The target is a serine/threonine protein kinase from Coriobacteriales.

Target sequence, possibly a single domain: MDPFLSQVAVTAVTSAVSIAVGWAMGGIKGAAKERAQAKAESDRSREEARKEAAQDRETTHQILKTLLYCRLADMHRRYVVDGVPCTPADKQEAEEVFREYHDVLGGNGSGTALYKEIMAAHVA

Starting nanobody, numbered sequentially along the chain: QVQLQESGGGLVQAGGSLRLSCTASGRISNIILIGWFRQAPGKDREFVAAILWDGGATDNAGSVKGRFTISRDNAKNTVYLQMNSLKPEDTAVYYCAALAQASPGSPGFVLYWGQGTQVTVSS

The two are predicted to dock like this:
Amino acid sequence: MDPFLSQVAVTAVTSAVSIAVGWAMGGIKGAAKERAQAKAESDRSREEARKEAAQDRETTHQILKTLLYCRLADMHRRYVVDGVPCTPADKQEAEEVFREYHDVLGGNGSGTALYKEIMAAHVA
Amino acid sequence: QVQLQESGGGLVQAGGSLRLSCTASGRISNIILIGWFRQAPGKDREFVAAILWDGGATDNAGSVKGRFTISRDNAKNTVYLQMNSLKPEDTAVYYCAALAQASPGSPGFVLYWGQGTQVTVSS
């Protein structure tokens, strides 16, 4: 076998293998880039959905706080200002309203002041 | 389950008046109060007024005080929002909401919404 022909054959085989490996690695990189781009878009979409859900919860919480505060203010007017006798059942209702307002929804000190005065109101 | 149906929205000139209605059906015995909220395009929903279901006491947001009046039918199924001296800034979708106590065996409160009614105030 001619040494020159053997060297050409080895070079040709080596080059073909190198081209095939390069082509396969190029395909792997392309697929990885597409998966990375799809993941990034999916992550961004999930983050936007989380932000919208958090805003919806915050809006709902503010609405509930406002309405529960209105209820506390009315109970205060009735039992503290007007002096209507406050029964144990009325105090239990005030506690339930206040727990949702303060402990669940993070309502602040003006509702707490109303509640404390309601609970101090004289029991019939 | 409480269902709320709003009506009375529409187009009105600045300085004009509209009356919104909110009719409640279903388990209305659980309702504590009815409130009105509004949402202008691109803005958060904001409180307008509320009325206690049983007691008639009312509360209004400062921005509508003296112009809007919330009231209740003696039959206790319909709440009205009378809107006077309307301004372009009052343009929004108006929603009624019911704060109700959860049914027996379910602690806490439930919030029910109507579908909304459009109010448009032209200058």

All structures and binding effects described here were computed, not measured.

## Round 1: p.Ile32Val

Following p.Ile32Val in CDR1, the binder was predicted to bind less tightly than the starting design. Valine is one carbon shorter than isoleucine, but neither version could be placed reliably on the target, so no contact explained the difference. Ile32 stayed.

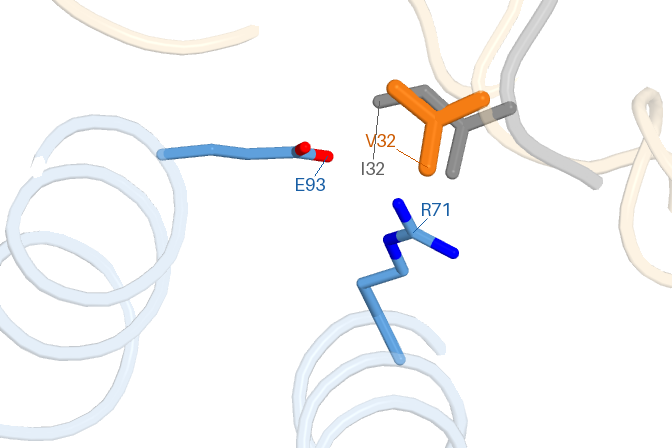
The p.Ile32Val site with target Arg71 and Glu93, showing the old side chain in gray, the new one in orange and target residues in blue. Throughout, dashed lines are the polar contacts of just the one model drawn; the discussion ignores those that don't recur across predictions.

## Round 2: p.Leu99Ile

With p.Leu99Ile in CDR3, the binder's modelled grip was worse. The mutation moved a side-chain branch closer to the backbone, but the binding mode remained uncertain and offered no explanation. The starting sequence was still the best design so far.

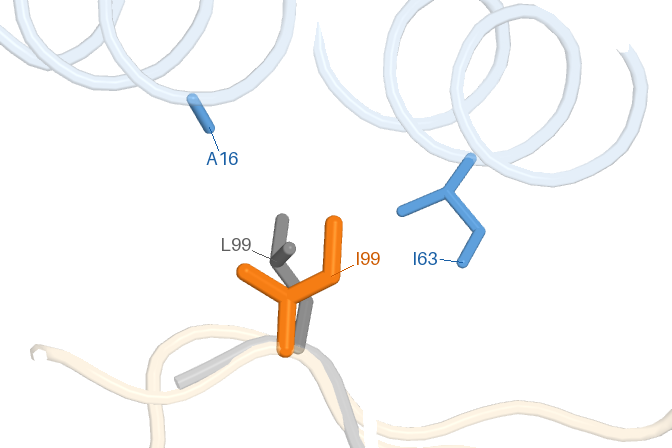
The p.Leu99Ile site with target Ala16 and Ile63, the old binder laid onto the new pose.

## Round 3: p.Gly55Ser

In this model, p.Gly55Ser in CDR2 appeared to leave the binder far better at binding. A well-defined complex emerged, in which Ser55 formed a hydrogen bond to target Asp74. Glycine has no side chain to offer a carboxylate, whereas serine supplies a hydroxyl and restricts backbone motion. Either effect may have helped settle the loop, and the mutation was carried forward.

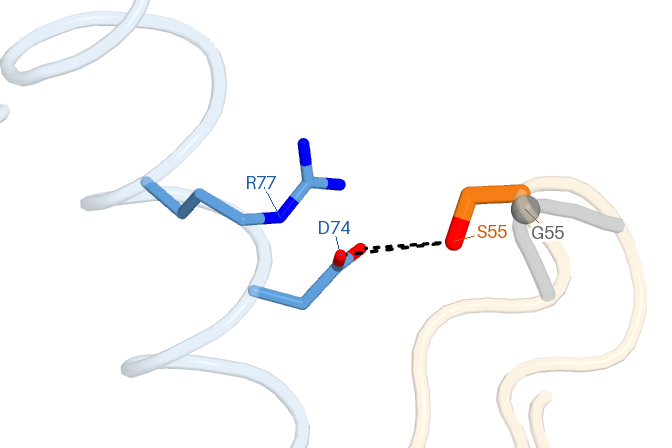
The p.Gly55Ser site with target Asp74 and Arg77.

## Round 4: p.Leu52Met/p.Val110Ser

Following p.Leu52Met/p.Val110Ser, the binder was expected to bind more tightly than the best design so far. In CDR2, Leu52 had rested against target Arg71 and Asp74; the longer, more flexible methionine kept both contacts and also reached Cys70. Nearby, binder Asp54 gained a salt bridge to target Arg78.

Position 110 in CDR3 made no lasting contact before or after. The contacts thus pointed toward Met52, although the two mutations were not tested separately. Both were kept.

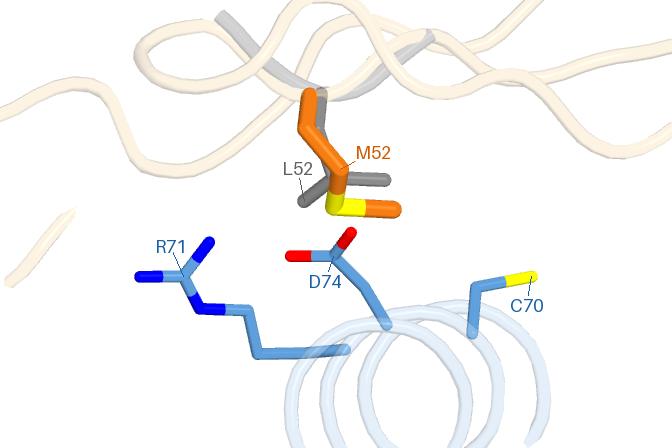
The p.Leu52Met site with target Cys70, Arg71 and Asp74.

## Round 5: p.Leu99Asp

With p.Leu99Asp, the predicted grip was far worse. In the best design so far, binder Leu99 lay against Leu67 and Leu68 on a target helix; with aspartate, the binder no longer had a dependable placement. Burying a carboxylate against leucines strips away its water without supplying a polar partner, which probably accounted for the loss. Leu99 was retained.

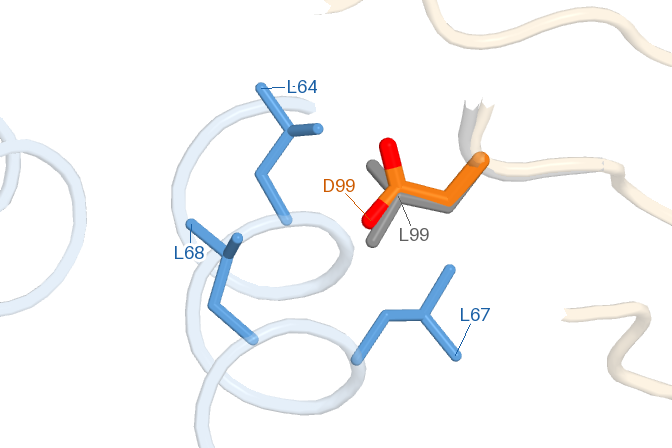
The p.Leu99Asp variant laid onto the earlier design's pose, with target Leu64, Leu67 and Leu68.

## Round 6: p.Phe109Leu

In this model, p.Phe109Leu in CDR3 appeared to leave the binder worse at binding. The phenylalanine had spanned target Leu68, Glu96, Val97 and Glu100, while leucine reached only Glu100. At target Ile63, binder Leu111 lost its contact and binder Arg45 gained one. Hydrophobicity alone seemed insufficient where a broad ring had covered so much surface, and Phe109 stayed.

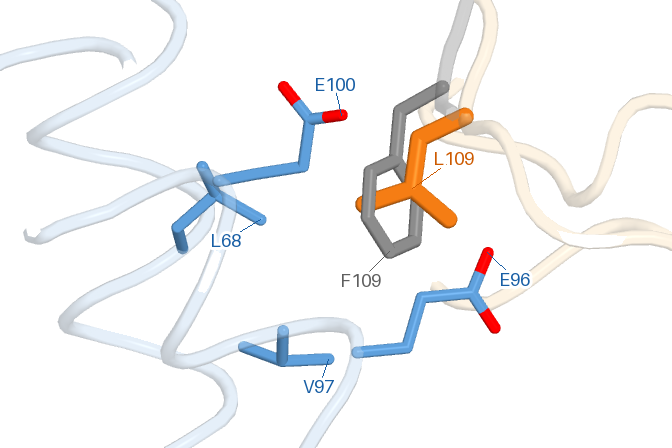
The p.Phe109Leu site with target Leu68, Glu96, Val97 and Glu100.

## Round 7: p.Asp54Arg

Following p.Asp54Arg in CDR2, the binder was predicted to bind far less tightly. Asp54 had formed salt bridges with target Arg71 and Arg78, despite lying near the similarly charged Asp74. Reversing the charge left no reliable binding mode, plausibly because repulsion from those arginines replaced attraction. The mutation was dropped.

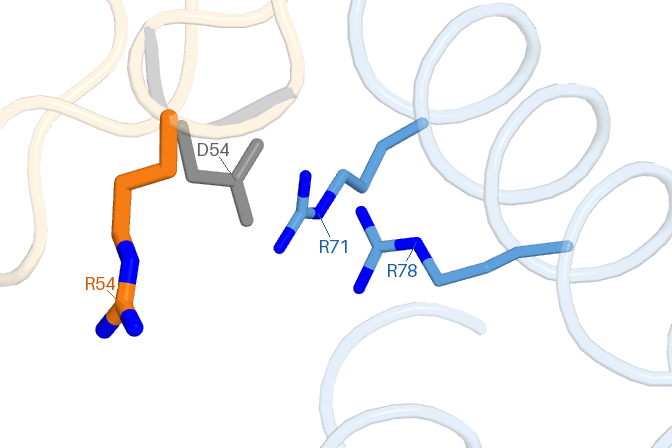
The p.Asp54Arg variant laid onto the earlier design's pose, with target Arg71 and Arg78.

## Round 8: p.Met52Ile/p.Trp53Leu

With p.Met52Ile/p.Trp53Leu in CDR2, the computed grip was worse. The shorter, branched isoleucine still touched target Asp74 but gave up Cys70 and Arg71. Binder Phe47 also lost Cys70, while binder Gln101 gained a hydrogen bond to target Glu96.

Neither residue at position 53 engaged the target consistently. Reduced packing at 52 was a plausible cause, but removing the tryptophan could also have altered the loop. Neither mutation was kept.

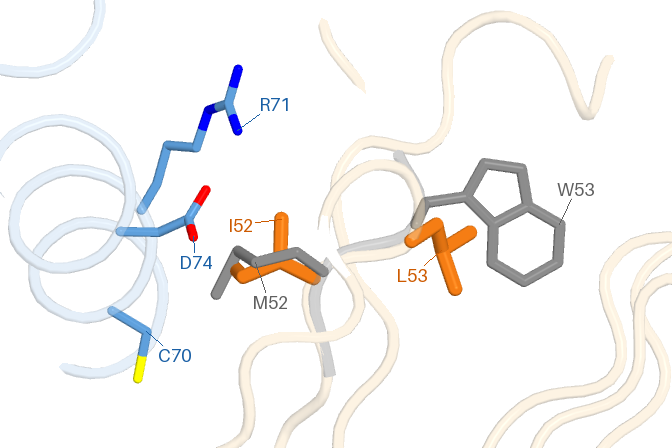
The p.Met52Ile/p.Trp53Leu sites with target Cys70, Arg71 and Asp74.

## Round 9: p.Leu99Arg

In this model, p.Leu99Arg appeared to leave the binder far worse at binding. Leucine's packing against target Leu67 and Leu68 gave way to an uncertain complex. Together with the aspartate result, this suggested that the nonpolar patch tolerated neither sign of charge. Leu99 remained.

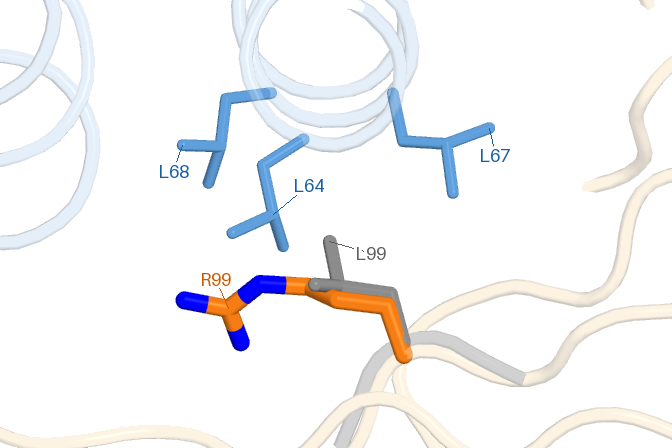
The p.Leu99Arg variant laid onto the earlier design's pose, with target Leu64, Leu67 and Leu68.

## Round 10: p.Leu99Met

Following p.Leu99Met, the binder was expected to bind about as tightly as the best design so far. Methionine preserved the contacts with target Leu67 and Leu68 and extended to Leu64. A flexible, nonpolar side chain apparently suited the patch, but the added contact brought no clear benefit, so leucine was kept.

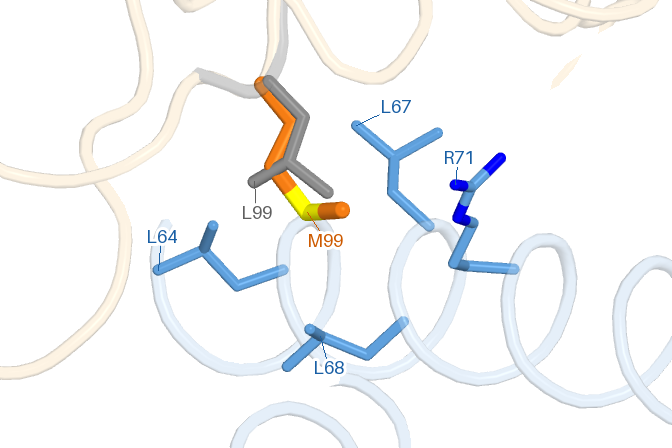
The p.Leu99Met site with target Leu64, Leu67, Leu68 and Arg71.

## Round 11: p.Asp59Thr/p.Leu99Asn

With p.Asp59Thr/p.Leu99Asn, the modelled grip was far worse. Asp59 in CDR2 had touched target Cys70, and Leu99 had covered target Leu67 and Leu68, but the variant could not be positioned with confidence. A polar amide facing leucines would fit the earlier losses with charged residues at 99, although the threonine's share could not be separated. Both mutations were discarded.

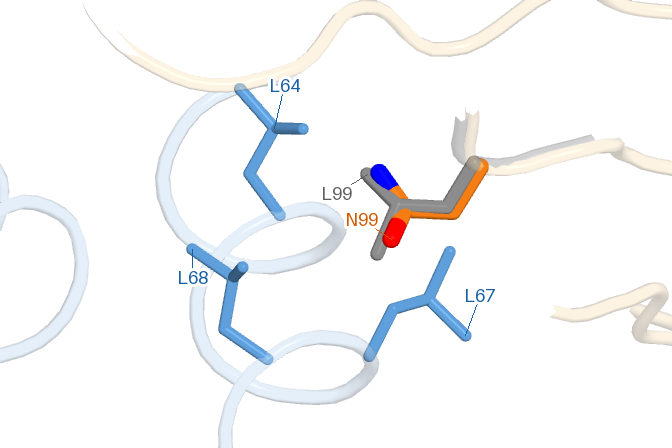
The p.Leu99Asn site with target Leu64, Leu67 and Leu68, the variant laid onto the earlier design's pose.

## Round 12: p.Asp54Tyr/p.Ala57Ile

In this model, p.Asp54Tyr/p.Ala57Ile in CDR2 appeared to leave the binder far worse at binding. Ala57 had only grazed target Asp74 and Arg77, and the larger isoleucine settled against Arg77. Tyr54, however, found no steady partner, and the salt bridges to target Arg71 and Arg78 disappeared. Their loss probably outweighed the new packing, though this pairing could not isolate either effect. Neither mutation was adopted.

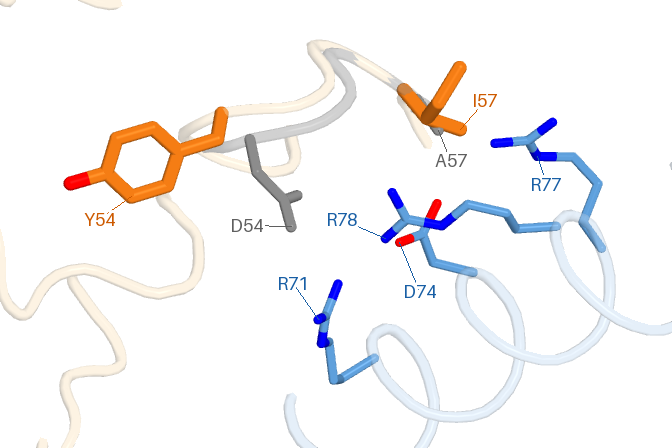
The p.Asp54Tyr/p.Ala57Ile sites with target Arg71, Asp74, Arg77 and Arg78.

## Round 13: p.Met52Asp

Following p.Met52Asp, the binder was predicted to bind less tightly. Asp52 formed a salt bridge with target Arg71, but lost methionine's contact with Cys70 and sat against the negatively charged Asp74. Binder Asp54 was no longer close to Asp74, yet also lost its bridges to Arg71 and Arg78.

New packing of binder Leu33, Phe37 and Arg45 against target Arg71, Thr66 and Thr59, respectively, did not compensate. The added carboxylate seemed to disrupt an existing charge network, and Met52 stayed.

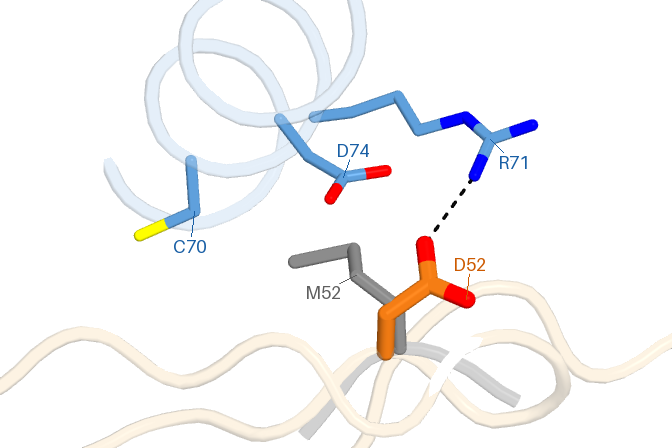
The p.Met52Asp site with target Cys70, Arg71 and Asp74.

## Round 14: p.Ser110Gln

With p.Ser110Gln, the computed grip was about the same. Neither serine nor the longer glutamine made a persistent contact with the target, consistent with a position that had little direct role in the interface. Ser110 was retained.

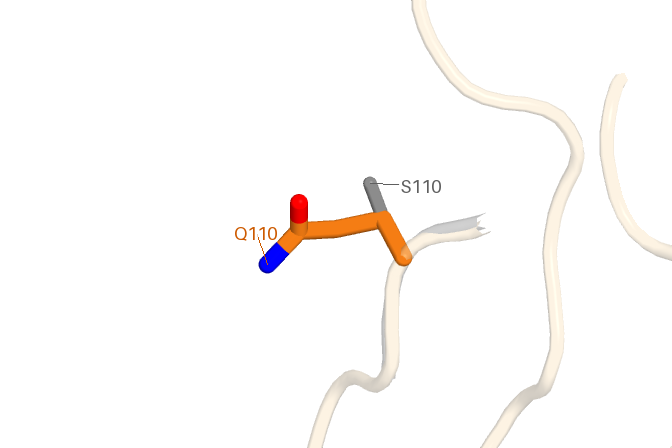
The p.Ser110Gln site, with no target residue close enough to be drawn.

## Round 15: p.Met52Tyr

In this model, p.Met52Tyr appeared to leave the binder worse at binding. Tyrosine lay against target Cys70 and Asp74 and formed a hydrogen bond to the Cys70 backbone, but lost the contact with Arg71. Binder Asp59 exchanged its Cys70 contact for a salt bridge to target Arg77.

Like isoleucine and aspartate, tyrosine lacked methionine's packing against Arg71, suggesting that this fit mattered more than the new polar bonds. Met52 was kept.

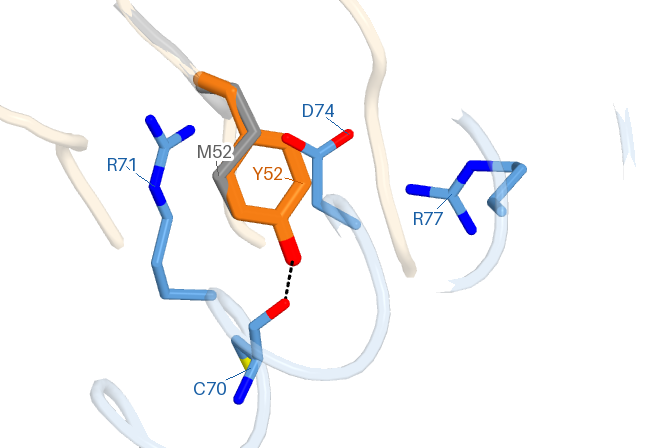
The p.Met52Tyr site with target Cys70, Arg71, Asp74 and Arg77.

## The resulting design

The best design overall came from round 4 and carried p.Leu52Met/p.Gly55Ser/p.Val110Ser. It was predicted to bind far better than the starting nanobody, with a confidently modelled interface.

Final sequence: QVQLQESGGGLVQAGGSLRLSCTASGRISNIILIGWFRQAPGKDREFVAAIMWDSGATDNAGSVKGRFTISRDNAKNTVYLQMNSLKPEDTAVYYCAALAQASPGSPGFSLYWGQGTQVTVSS

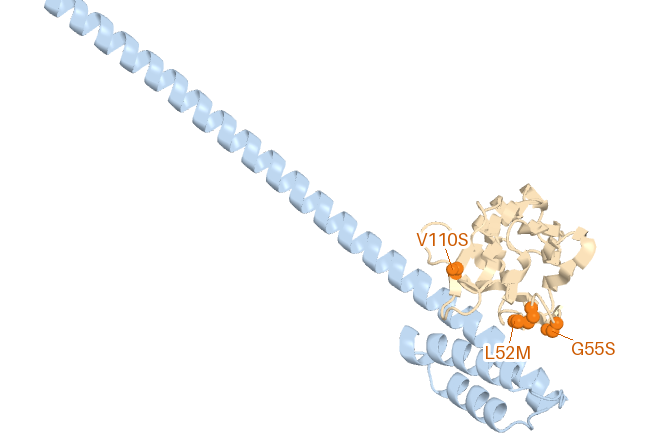
The whole final complex, with the target in pale blue, the binder in pale orange and side chains that differ from the start as orange spheres.

## What this target wants from a binder

The predictions favored a CDR2 matched to the target's charged helical surface: serine at 55 to hydrogen-bond with Asp74, aspartate at 54 to pair with Arg71 and Arg78, and flexible methionine at 52 to lie across Cys70, Arg71 and Asp74.

In CDR3, they favored leucine or methionine at 99 against target Leu67 and Leu68, and a broad phenylalanine ring at 109 reaching Leu68, Glu96, Val97 and Glu100. Binder Leu33, Phe37, Phe47, Leu111 and Trp113 added nonpolar packing along the target from Ile63 to Cys70, although none was mutated. Position 110 accepted either serine or glutamine.

The predictions argued against charged and probably other polar residues at 99, removing the negative charge at 54, shrinking 109, or giving up packing at 52 for an extra salt bridge or hydrogen bond.